Mutations in a nanobody against a DUF6922 domain-containing protein

The target is a bacterial DUF6922 domain-containing protein: MNNASQIILYNIFMTLPLFVAQYFWGDNLQEINLEKHAKYIAQTLLERGDTEALNWLFSVFPKQVIKKNLPDLKMSKKSTHFWKIYLS

The starting nanobody, numbered sequentially along its chain, is: QLQLQESGPGLVKPSETLSLTCTVSGGSISNFLIILSWIRQPPGKGLEWIGHIFVNGNSDYNPSLKNRVTISVDTSKNQFSLKLSSVTAADTAVYYCAREDHRRPDDLSRGQGTLVTVSS

The predicted pose of the binder on its target:
């Protein structure tokens, strides 16, 4: 899939910027829905995202919401501990 | 080249507050994935973790020291600090500061350490 195809899919089905979408390359981006997949998007970026992707995450989802759902996210113990303290 | 340097008084009187500053050079501490830590080693004993702080000010402390310890960060000066109140001779130790990047676990840097003696 080329860069133009990625941009078109991004614009049609979701609000994920390209620098965020790179973490979901193995997923069907056409089916990602921010309302339905908020936990999946959050856990993926909290586990693997760089600072730019994480800044986007916190700009879209309030940190309070992420903190409240933190126990339900599927992440490594290292990441869970880090974010538990950072968001406390 | 990233370097950490502890500074502060080498001698502190009992019951007073031990205060140290760590100055980071050759790299920034303002990235929110950075973990800033204080560690100490009393003479003839092993390393003891004191606590750590994130750039947003959130911190976690060794439960045995929690009542007496505060770690703070000043990103504008690229510095973070330790205050340990009500010191006794048991707080005599070499104190180290450290910086770790959560996404780069091999990117751990430590200072050379500074001896703080608690004595009348």
């Amino acid at each position: 899939m080329n860069n133009a195809s990625q941009i078109i899919l991004y614009n049609i089905f979701m609000t994920l910027p390209l620098f965020v979408a790179q973490y979901f390359w193995g997923d069907n981006l056409q089916e990602i829905n921010l309302e339905k997949h908020a936990k999946y998007i959050a856990q993926t970026l909290l586990e693997r995202g760089d600072t730019e992707a994480l800044n986007w995450l916190f700009s879209v989802f309030p940190k309070q919401v992420i903190k409240k759902n933190l126990p339900d996210l599927k992440m490594s113990k290292k990441s869970t501990h880090f974010w538990k303290i950072y968001l406390s | 080249q990233l370097q950490l340097q502890e500074s502060g008084p080498g001698l502190v009187k009992p019951s007073e507050t031990l205060s140290l500053t760590c100055t980071v050079s050759g790299g920034s501490i303002s990235n929110f994935l950075i973990i800033l830590s204080w560690i100490r080693q009393p003479p003839g004993k092993g390393l003891e973790w004191i606590g750590h702080i994130f750039v947003n000010g959130n911190s976690d402390y060794n439960p045995s020291l929690k009542n007496r310890v505060t770690i703070s960060v000043d990103t504008s000066k690229n510095q973070f600090s330790l205050k340990l109140s009500s010191v006794t001779a048991a707080d005599t130790a070499v104190y180290y500061c450290a910086r770790e990047d959560h996404r780069r676990p091999d990117d751990l840097s430590r200072g050379q350490g500074t001896l703080v003696t608690v004595s009348s």

All structures and effects on binding described here are computed estimates, untested by experiment.

1. The binding prediction for R103->G is a loss. In the starting nanobody, this CDR3 arginine lies against target R48 and hydrogen-bonds to the backbone of target L46 and G49. Glycine has no side chain to do this work, which may explain why the variant finds no reliable binding pose. The starting design remains the template, the best design so far.

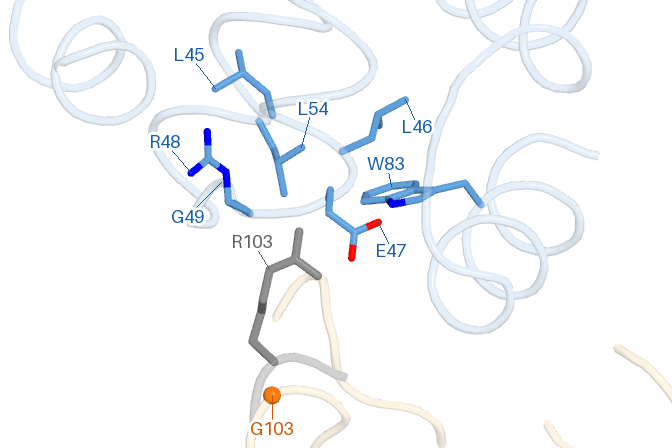
R103->G is overlaid on the template's pose, with the old side chain gray, the new residue orange and target residues, including L46, R48 and G49, blue. Each close-up shows one of several predicted models, with close polar atoms joined by dashes; the text goes by what most predictions agree on, which may be fewer bonds.

2. Together, N58->L and S59->V read as a probable loss in modeled affinity. In CDR2, N58 hydrogen-bonds to the backbone of target I85, Y86 and S88, while S59 only grazes target I85. The variant cannot be placed with confidence. Leucine's inability to form those bonds is the likelier cause, although the mutations are not tested separately.

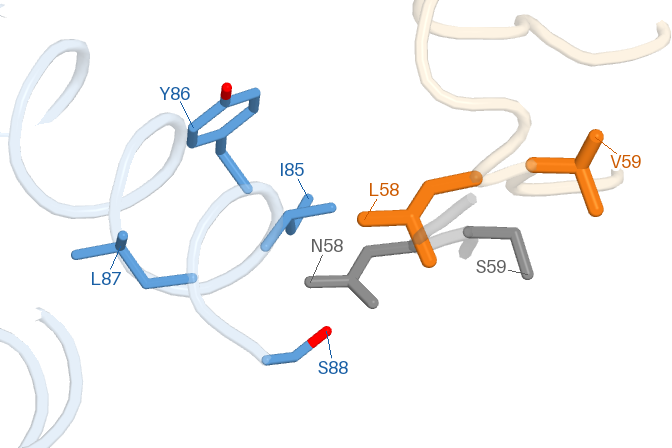
N58->L and S59->V are shown with target residues I85 through S88.

3. In silico, D60->E should raise affinity for the target. Glutamate preserves this CDR2 position's contact with target I85 and adds a hydrogen bond to target H81, plausibly because its extra methylene brings the carboxylate within reach. Binder N58 also gains a bond to target S88. This variant becomes the template.

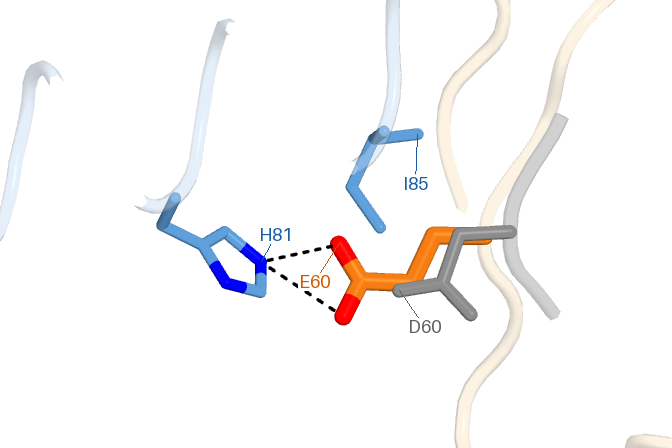
D60->E is shown with target H81 and I85.

4. The computed binding call for L33->H is a large loss. The CDR1 leucine sits among target T51, L54, F82 and W83, a mostly hydrophobic group. Histidine yields no dependable pose, suggesting that a flat, polar ring is poorly accommodated there.

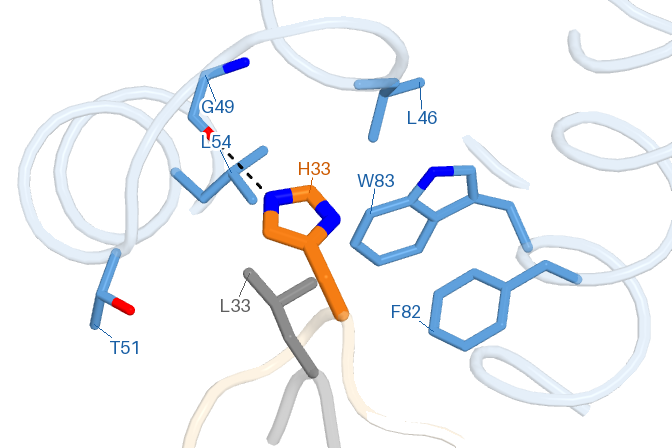
L33->H appears with target T51, L54, F82 and W83.

5. H102->Q reads as a steep drop in predicted affinity. The CDR3 histidine rests against target K78 and F82, whereas the glutamine variant has no convincing placement. Glutamine retains polarity but lacks a ring, so the ring's packing surface may be what matters.

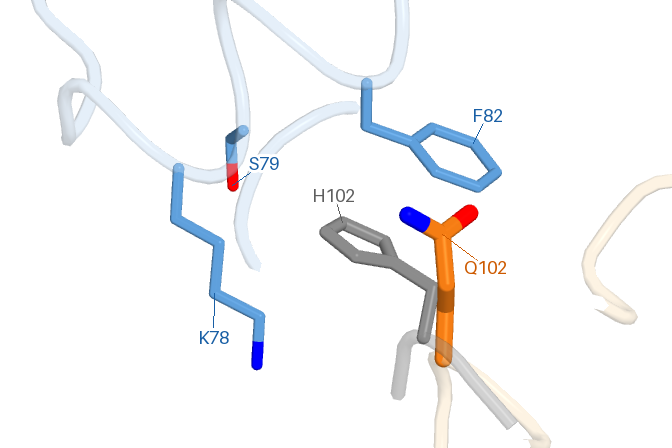
H102->Q is overlaid on the template's pose beside target K78, S79 and F82.

6. In silico, E60->M should lower affinity sharply. Methionine could in principle cover target I85, but it cannot reproduce the carboxylate's hydrogen bond to target H81. That polar contact appears important, although the variant gives no trustworthy pose in which to check.

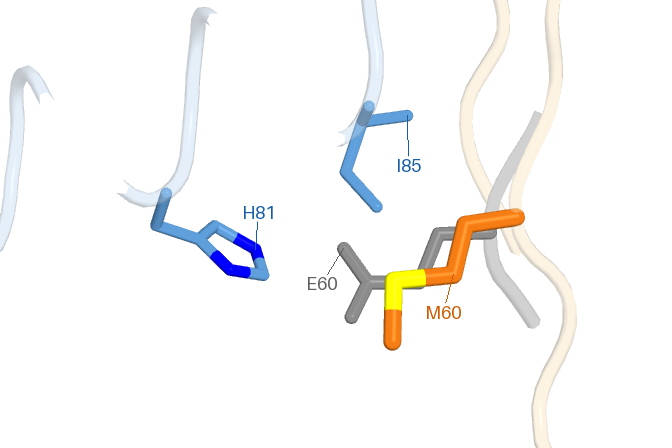
E60->M is shown with target H81 and I85.

7. The binding prediction for F32->I is a gain. At this CDR1 position, both side chains touch target T51, L54, W83 and Y86, but isoleucine exchanges contact with polar N55 for hydrophobic F58. Nearby, binder N31 gains a hydrogen bond to target T51, while binder L33 loses touch with that threonine. The smaller, branched side chain seems to fit better between the target's helices, and the variant becomes the template.

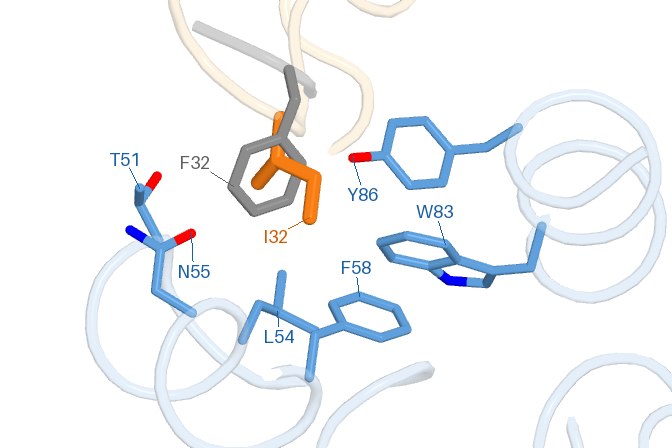
F32->I appears with target T51, L54, N55, F58, W83 and Y86.

8. R103->Y reads as a probable loss in modeled affinity. In the template, arginine hydrogen-bonds to the backbone of target L46, E47 and G49. Tyrosine lies along target E47 through G49 but keeps only the bond to G49, and binder I32 and L33 lose some packing. A single hydroxyl is presumably a poor replacement for a guanidinium group, which can donate to several carbonyls.

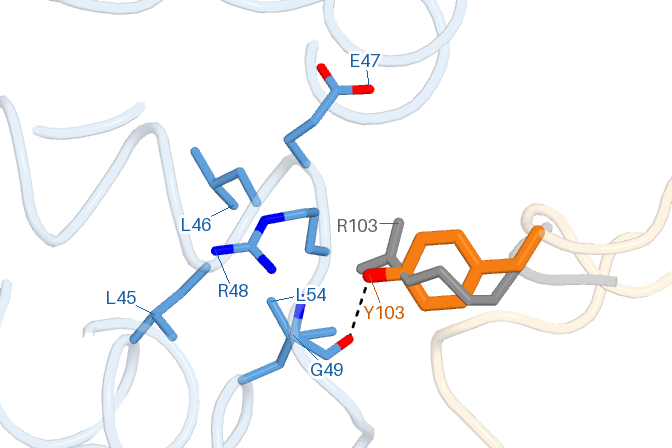
R103->Y is shown with target residues L45 through G49.

9. In silico, N31->Y should leave affinity about the same. Tyrosine at this CDR1 position still touches target T51 but gives up the hydrogen bond. Either that bond contributes little or the ring's packing compensates. The template keeps N31.

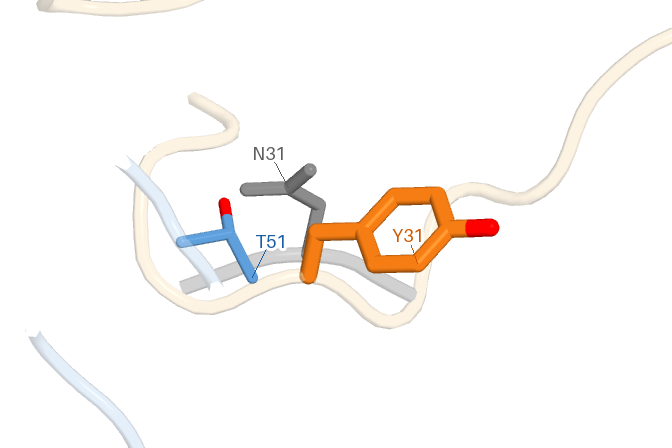
N31->Y appears beside target T51.

10. The computed binding call for N56->Q with N58->T is a loss. Glutamine at CDR2 position 56 preserves both the packing and the backbone hydrogen bond with target Y86. Threonine still bonds to the backbone of target I85 and Y86 but misses S88. Its shorter reach is a plausible cause, though a cost from glutamine cannot be excluded.

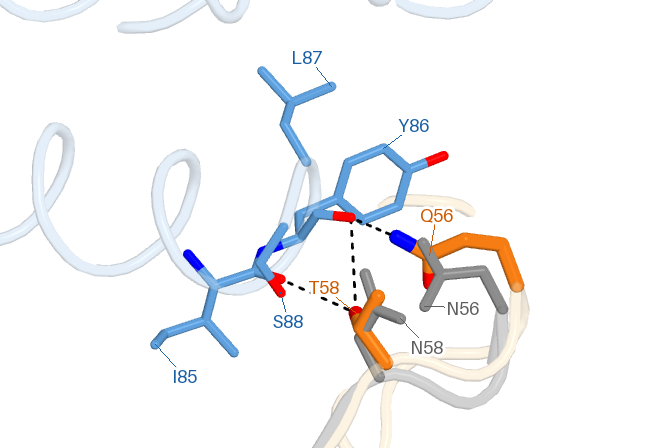
N56->Q and N58->T are shown with target residues I85 through S88.

11. H102->F reads as a probable gain in modeled affinity. Phenylalanine retains the contacts with target K78 and F82 and also reaches S79. Taken with the glutamine result, this suggests a preference for an aromatic ring, which can lie against both another ring and the hydrocarbon stem of a lysine. F102 enters the template.

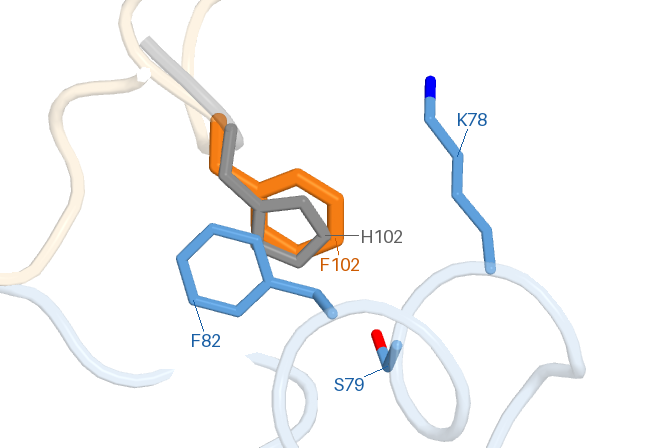
H102->F appears with target K78, S79 and F82.

12. In silico, the reversion I32->F should lower affinity. Phenylalanine touches all of isoleucine's partners plus target N55. However, binder N31 loses its hydrogen bond and packing with target T51, and binder L33 trades target D50 for T51. The bulkier ring may displace its neighbors, so extra contact at one position need not help the whole loop.

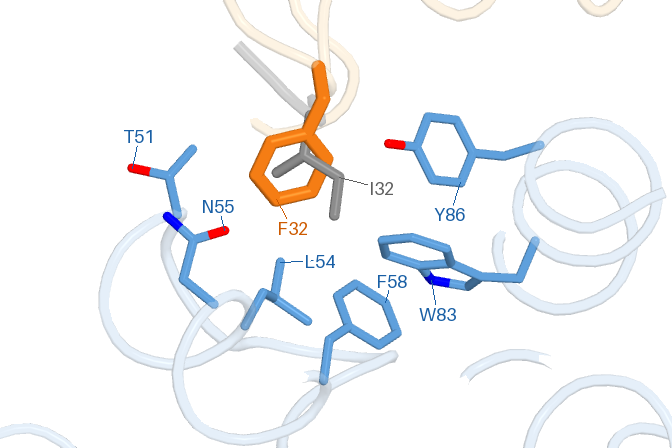
I32->F is shown with target T51, L54, N55, F58, W83 and Y86.

13. The binding prediction for I32->V with F102->I is a large loss. Valine falls short of target F58, isoleucine at 102 misses target S79, and binder L33 loses contact with target F82. Both mutations shrink a side chain and may leave the interface underfilled, but their shares of the loss are unknown.

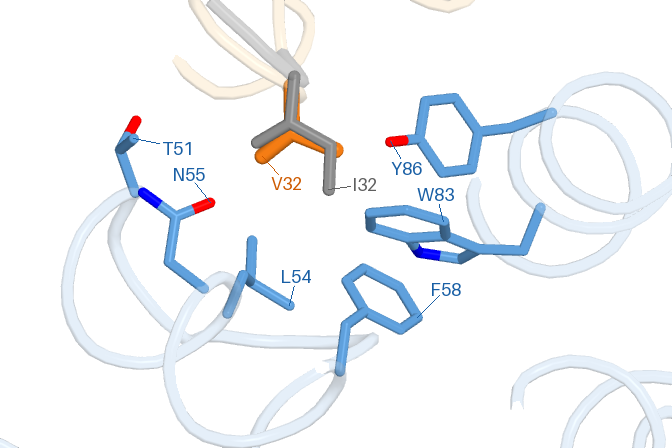
I32->V appears with target T51, L54, F58, W83 and Y86.

14. Together, S30->N and V55->S read as a probable gain in modeled affinity. Neither position, in CDR1 and CDR2 respectively, makes persistent contact with the target before or after, and binder L33 loses its packing against target F82 and W83. The contacts do not explain the gain. Both mutations pass into the template.

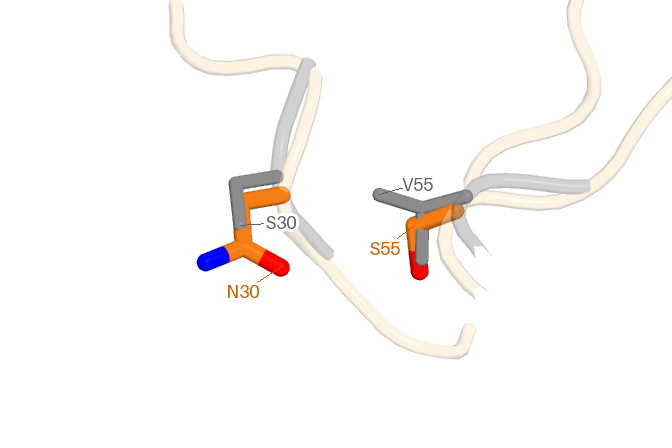
S30->N and V55->S are shown on the nanobody.

15. In silico, N56->M should lower affinity. Methionine still lies against target Y86 but loses asparagine's hydrogen bond to its backbone. Binder L33 recovers contact with target W83, apparently too little to offset the missing bond.

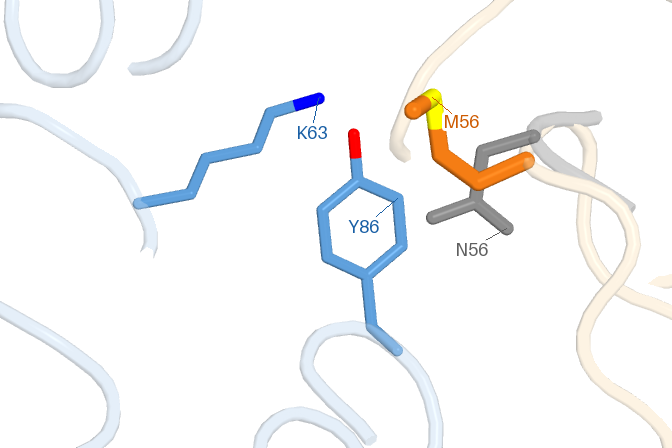
N56->M appears with target K63 and Y86.

16. The computed binding call for S59->D is no appreciable change. Serine and aspartate each only brush target I85, so the added charge probably lies too far toward the edge to matter. The template keeps S59.

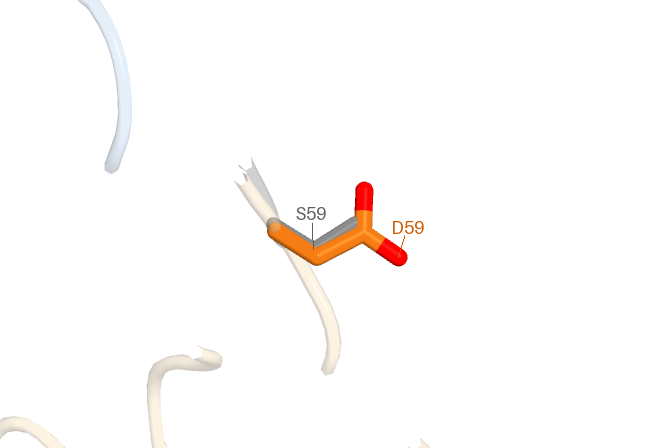
S59->D is shown on the nanobody.

The best design overall carries S30->N, F32->I, V55->S, D60->E and H102->F. Its interface is modeled with confidence, and its predicted binding is far better than that of the start. Its sequence is: QLQLQESGPGLVKPSETLSLTCTVSGGSINNILIILSWIRQPPGKGLEWIGHIFSNGNSEYNPSLKNRVTISVDTSKNQFSLKLSSVTAADTAVYYCAREDFRRPDDLSRGQGTLVTVSS

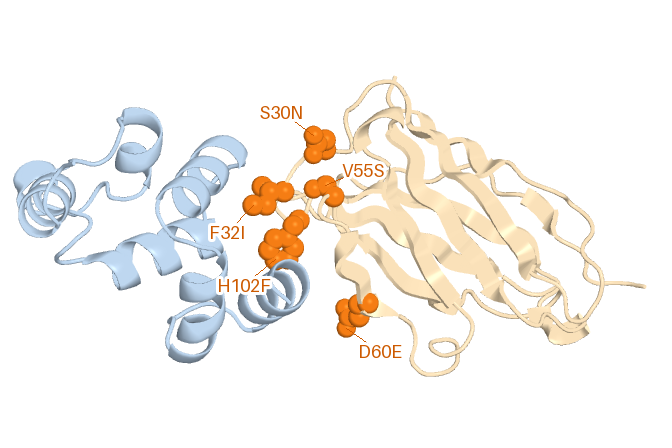
The final complex shows the target in pale blue and the nanobody in pale orange, with mutated side chains as orange spheres.

The predictions favor a binder that covers the target's helices with well-fitted hydrophobic side chains. Binder position 32 does best with isoleucine, against target L54, F58, W83 and Y86. Position 33 favors leucine over histidine near target L54, and position 102 favors an aromatic ring, preferably phenylalanine, against target K78, S79 and F82. Binder I35 and F54 also cover target F82, though neither is varied.

Around this packing, the predictions favor specific hydrogen bonds. Binder R103 engages the target backbone around L45 through G49, N56 and N58 engage the backbone at the target's C-terminal end, and E60 reaches target H81. Binder positions 31 and 59 tolerate the single mutations tried, while N30 and S55 are supported only as a pair. The changes to avoid, on these predictions, are removing the hydrogen-bonding groups at 56, 58, 60 or 103, placing a polar ring at 33, enlarging 32 to phenylalanine and giving up the ring at 102.